# Antibody Fv design against CyaY

The target is the iron donor protein CyaY from Myxococcota: MSEEKLAEAVFERLAAQELHELLEALVDCGEEVDPDLQSGVLTLEFEDGSQYVLNSHRAARQIWMAAEQTAWHFDYQRSTTRWIAVQTGVELRAELSAAMSRKLGATVKLAVTV

The starting heavy chain (HC) and light chain (LC), each numbered sequentially, are: VH: QVQLQQSGPGLVKPSGTLSLTCAVSGASISNGFLWSWVRQSPGRGLEWIGGIYADGKTSYSPSLKSRVTMSVDQPKNQFSLHLTSVTAADTAVYYCARGIFGFDYWGQGTLVTVSS VL: DIQLTQSPSSLSVSVGDRVTITCRASQAIDNELAWYQQKPGKAPKLLLYAVSLLQSGVPSRFSGSGSGTDFTLTISSLQPEDFATYYCQHYDDYYFFGGGTKVEIK

All structures and mutation effects here come from computational prediction, not from measurement.

1. The predicted effect of LC N31G is strongly negative. In CDR-L1, Asn31 hydrogen-bonds to target Asn55 and the backbone of target Ser39. Glycine has no side chain to make these bonds, which may be why the complex can no longer be modelled reliably.

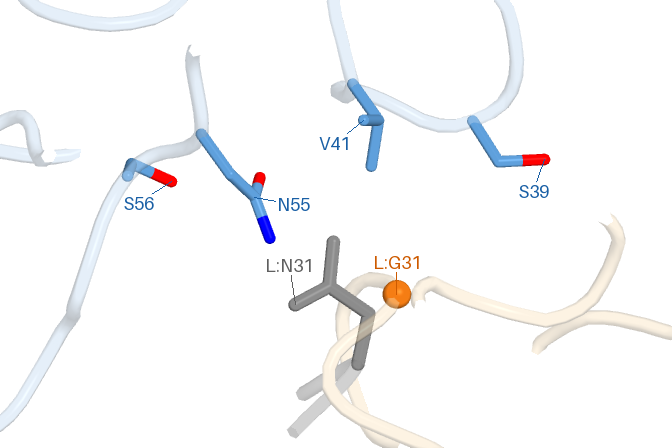
LC N31G beside target Ser39, Val41, Asn55 and Ser56, with the old side chain in gray, the new one in orange and target residues in blue. In every panel, a dashed line is a polar contact in that particular model; the discussion ignores those that don't recur across predictions.

2. LC N31S together with LC L53F is heavily disfavored by the calculation, and the binding mode becomes uncertain. Serine may be too short to replace the hydrogen bonds of Asn31. In CDR-L2, phenylalanine may fit poorly where Leu53 rests on target Val41. Either mutation could be responsible.

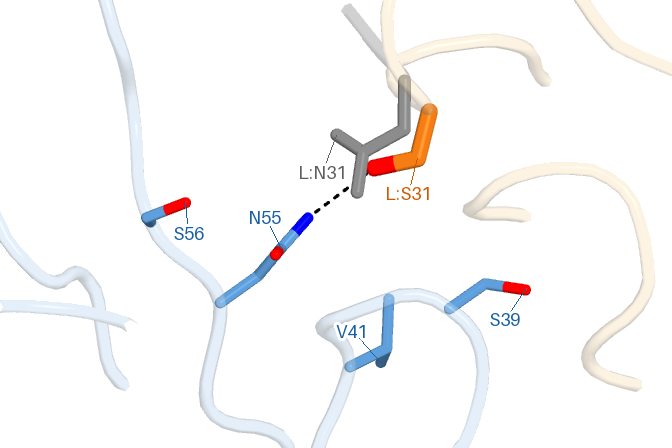
LC N31S with target Ser39, Val41, Asn55 and Ser56.

3. HC N31D is expected to hurt substantially and yields no dependable structure. This CDR-H1 asparagine bonds to the backbone of target Gln69 and pairs backbone to backbone with target Ala71. Aspartate is similar in size, but its side chain cannot donate a hydrogen bond and may place a negative charge beside a backbone carbonyl.

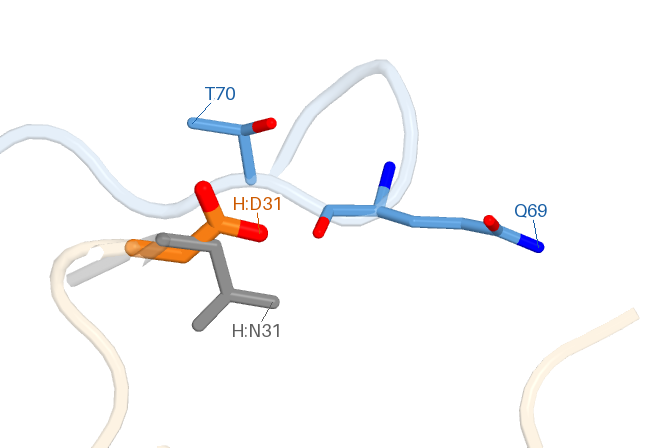
HC N31D with target Gln69 and Thr70.

4. The calculation strongly disfavors HC G32F. The backbone of Gly32, in CDR-H1, hydrogen-bonds to target His73. A phenyl ring probably crowds this close approach to the target strand, though the candidate's placement is too uncertain to confirm it.

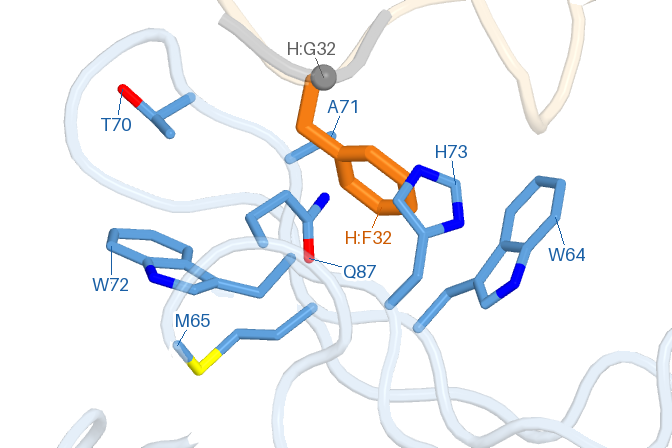
HC G32F laid onto the earlier design's pose, with target Trp64, Met65, Thr70, Ala71, Trp72, His73 and Gln87.

5. For HC Y53N, the predicted effect is large and negative. The CDR-H2 tyrosine lies against target His73, and a small amide is unlikely to replace its broad aromatic surface. No clear docking arrangement emerges.

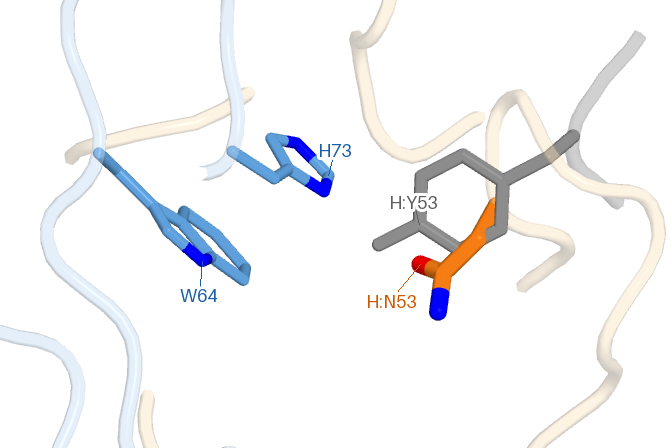
HC Y53N with target Trp64 and His73.

6. HC R98H is expected to hurt badly, leaving the Fv's position unresolved. Arg98 in CDR-H3 hydrogen-bonds to target Gln69. Histidine is shorter and mostly neutral, so it may fail to reach that partner.

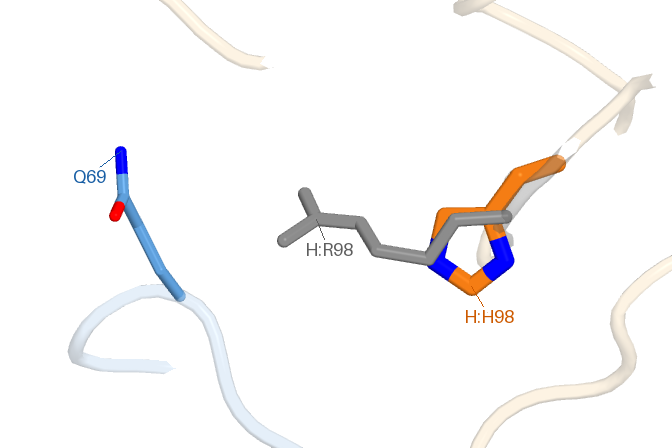
HC R98H with target Gln69.

7. HC G32A is strongly disfavored by the calculation. Adding only a methyl group at the position that bonds to target His73 leaves no trustworthy model of the complex. The loop may need either the close approach or the backbone angles that glycine allows.

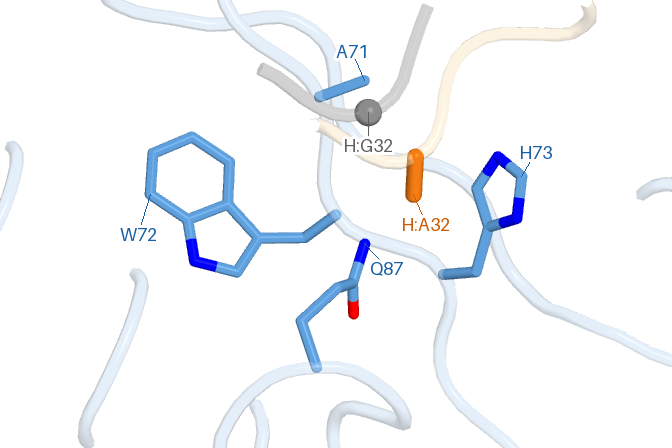
HC G32A with target Ala71, Trp72, His73 and Gln87.

8. The predicted effect of HC R98Y is sharply negative, and the interface is poorly defined. Tyrosine can form hydrogen bonds, but like histidine it has a rigid ring. The link to target Gln69 seems to depend on arginine's flexible reach or its charged tip.

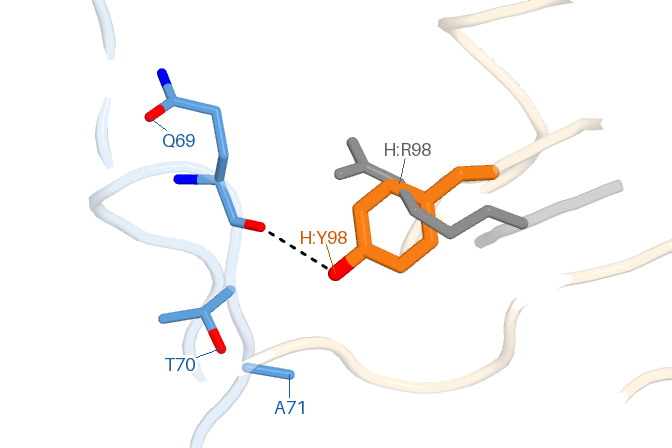
HC R98Y with target Gln69, Thr70 and Ala71.

9. LC E32W is expected to help. The CDR-L1 glutamate only grazes target Ser56, His57 and Arg58. Tryptophan lies against target Asn55, Ser56, His57 and Trp64 and hydrogen-bonds to the Ser56 backbone. Its indole offers both a broad face and an NH donor, which plausibly suits this mixed polar and aromatic patch. The candidate becomes the best design so far.

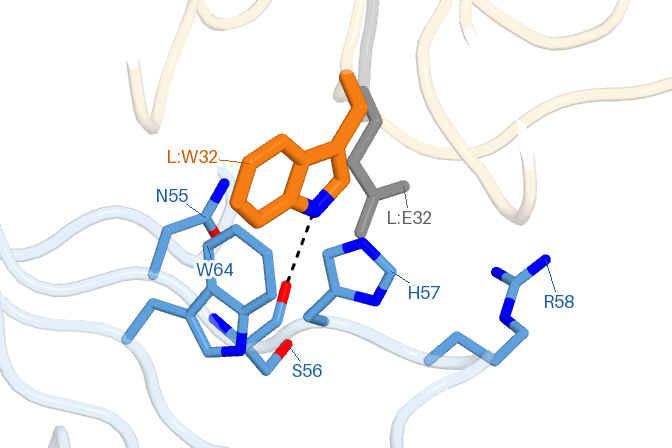
LC E32W with target Asn55, Ser56, His57, Arg58 and Trp64.

10. Added to that design, LC A50R has a strongly negative predicted effect. Ala50 in CDR-L2 makes only slight contact with target Val41. A long, charged side chain may find neither room nor a partner against this strand, but the model is too unreliable to show the cause.

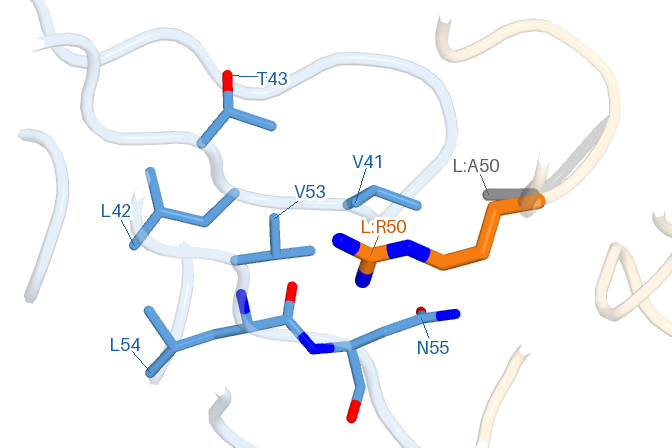
LC A50R laid onto the earlier design's pose, with target Val41, Leu42, Thr43, Val53, Leu54 and Asn55.

11. The calculation heavily disfavors the pair HC F33L and HC F101L, and finds no convincing complex. Phe33 in CDR-H1 covers target Gln69, Thr70 and Ala71, while Phe101 in CDR-H3 sits on target Val53, Asn55, Trp64 and Ala66. Leucine stays hydrophobic but is smaller and not flat, so it may leave gaps. The two mutations' contributions cannot be separated.

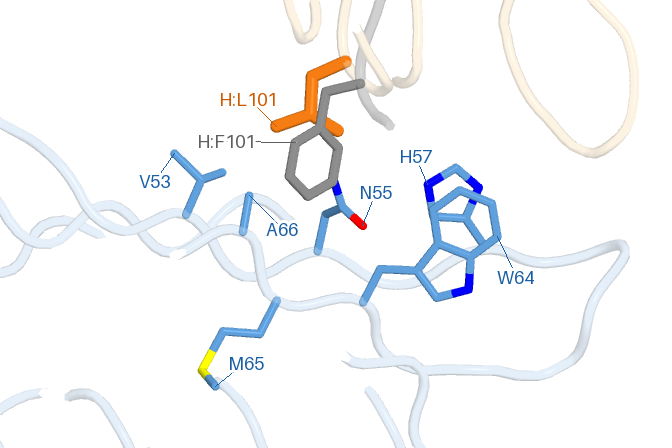
HC F101L with target Val53, Asn55, His57, Trp64, Met65 and Ala66.

12. LC D92E is predicted to be roughly neutral. In the best design so far, this CDR-L3 aspartate just brushes target His57 and Ala59. The longer glutamate rests on His57, bonds to it through its own backbone, and also bonds to the backbone of target Arg58. Meanwhile HC Gly32 loses its bond to target His73, which may cancel the gain. The mutation is not kept.

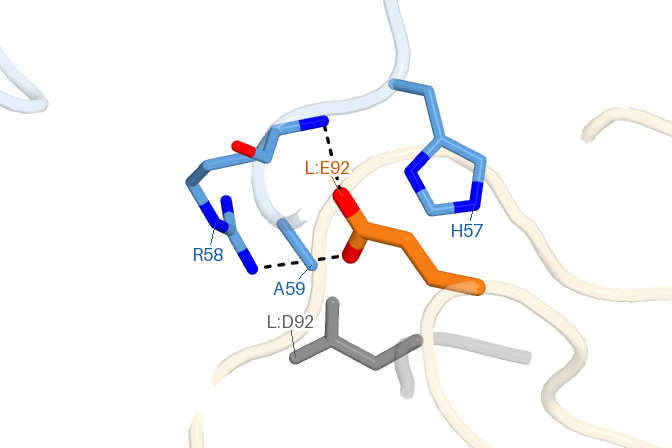
LC D92E with target His57, Arg58 and Ala59.

13. HC I100F is favored by the calculation. Ile100 in CDR-H3 contacts target Trp64, Ala66 and Ala71. Phenylalanine keeps these contacts and extends to target Met65 and His73, so the ring appears to cover this largely nonpolar strand surface more fully. It is carried forward alongside LC E32W.

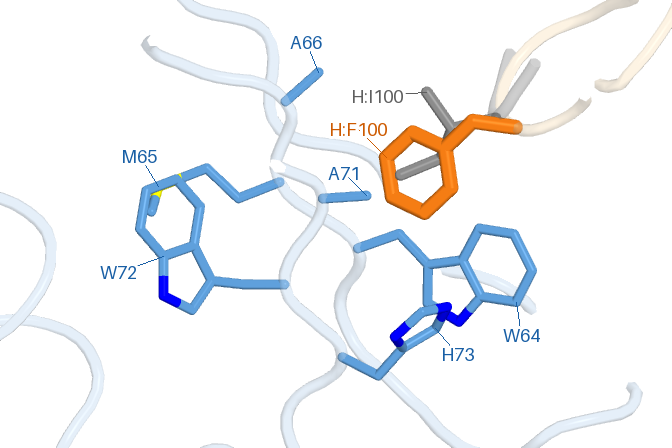
HC I100F with target Trp64, Met65, Ala66, Ala71, Trp72 and His73.

14. The predicted effect of HC K57S combined with LC Y91N is positive. Neither lysine nor serine at the CDR-H2 position makes lasting contact with the target. In CDR-L3, Tyr91 lies against target His57 and Trp64, whereas asparagine hydrogen-bonds to His57. LC Asp30 also gains a bond to the backbone of target Arg58. The new polar contacts may explain the gain, but neither mutation is tested alone. Both join the best design so far.

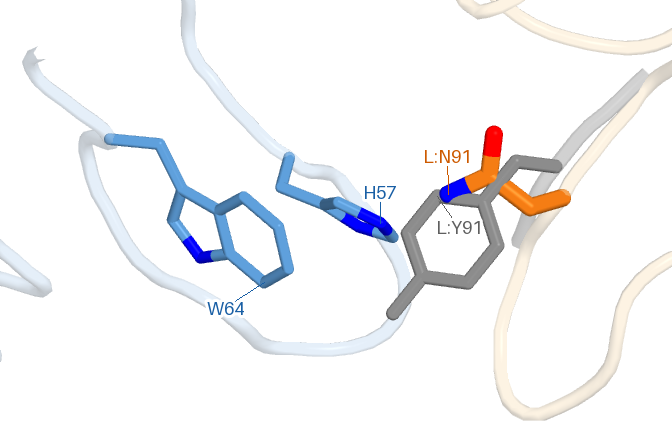
LC Y91N with target His57 and Trp64.

15. HC F100S with LC D92S is expected to hurt severely and gives no credible binding mode. Serine at HC 100 removes the ring spanning target Trp64, Met65, Ala66, Ala71 and His73, while LC Asp92 has only marginal contact with target His57 and Ala59. Loss of the ring is the likelier cause, although this candidate does not isolate it.

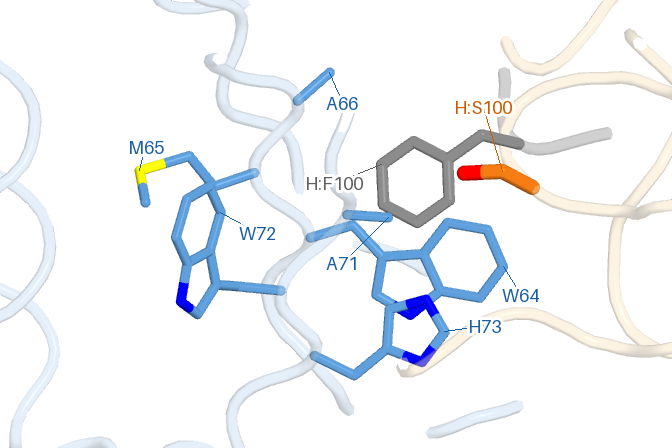
HC F100S with target Trp64, Met65, Ala66, Ala71, Trp72 and His73.

16. HC G32Y is strongly disfavored by the calculation. Tyrosine settles against target His73 and Gln87, but the backbone bond that glycine makes to His73 disappears, as does the backbone pairing of HC Asn31 with target Ala71. The added bulk seems to push the loop off the strand.

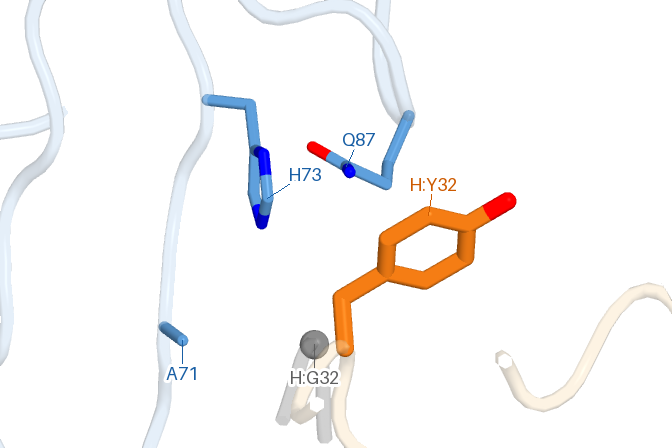
HC G32Y with target Ala71, His73 and Gln87.

17. HC G32I has a large negative predicted effect. Isoleucine keeps the backbone bond to target His73 and touches target Ala71 and Gln87. However, HC Asn31 loses its bonds to target Gln69 and Ala71, and HC Phe33 leaves Gln69. Taken with the phenylalanine, alanine and tyrosine candidates, this suggests that a side chain here disturbs how the whole loop sits.

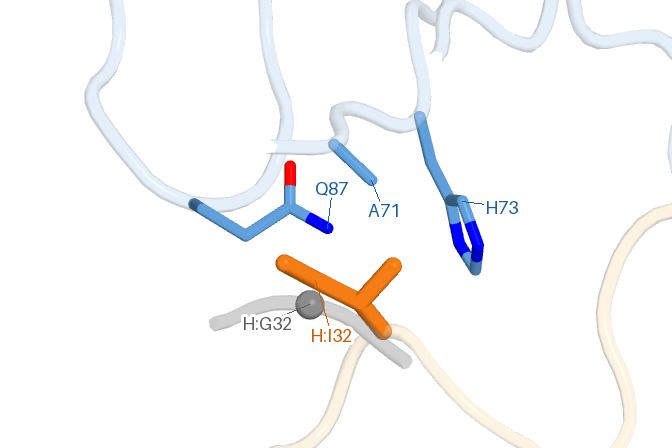
HC G32I with target Ala71, His73 and Gln87.

The best design overall is candidate 14, which carries HC K57S, HC I100F, LC E32W and LC Y91N. It has a confidently modelled interface, and the calculation favors it far above the starting design.

Its sequence is: VH: QVQLQQSGPGLVKPSGTLSLTCAVSGASISNGFLWSWVRQSPGRGLEWIGGIYADGSTSYSPSLKSRVTMSVDQPKNQFSLHLTSVTAADTAVYYCARGFFGFDYWGQGTLVTVSS VL: DIQLTQSPSSLSVSVGDRVTITCRASQAIDNWLAWYQQKPGKAPKLLLYAVSLLQSGVPSRFSGSGSGTDFTLTISSLQPEDFATYYCQHNDDYYFFGGGTKVEIK

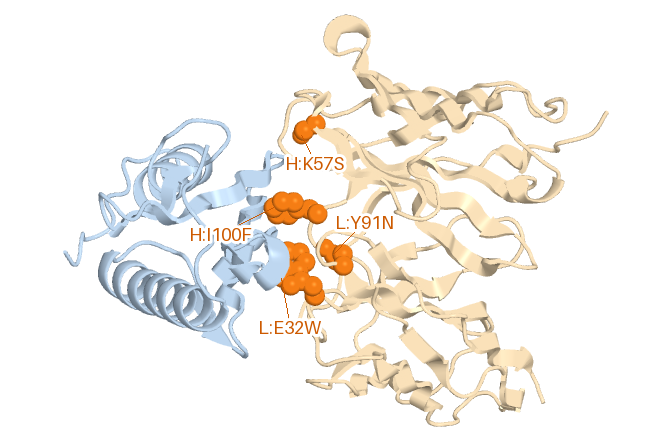
The final complex, with the target in pale blue, the binder in pale orange and side chains that differ from the start as orange spheres.

Against CyaY, the predictions favor aromatic cover over the strands around target Trp64. HC Phe100 spans target Trp64, Met65, Ala66, Ala71 and His73, and LC Trp32 lies over target Asn55 to His57 and Trp64 while bonding to the Ser56 backbone. Each is favored as a single mutation. HC Tyr53 on target His73 is also worth keeping. So are HC Phe33 on target Gln69 to Ala71 and HC Phe101 on target Val53, Trp64 and Ala66, although these are tested only as a pair.

Around the rings, the predictions favor well-placed hydrogen bonds: HC Asn31 to the backbone of target Gln69 and Ala71, HC Arg98 to Gln69, and LC Asn31 to target Ser39 and Asn55. LC Asn91 and LC Asp30 add bonds to target His57 and Arg58, with less certain individual value. HC 32 is best left as glycine, with its backbone bonded to target His73.

The calculation disfavors every side chain tried at HC 32, arginine at LC 50, aspartate at HC 31, glycine at LC 31, histidine or tyrosine at HC 98, and candidates that trade the central HC rings for smaller residues. New contacts are not expected to help when they cost CDR-H1 its backbone bonds to the target.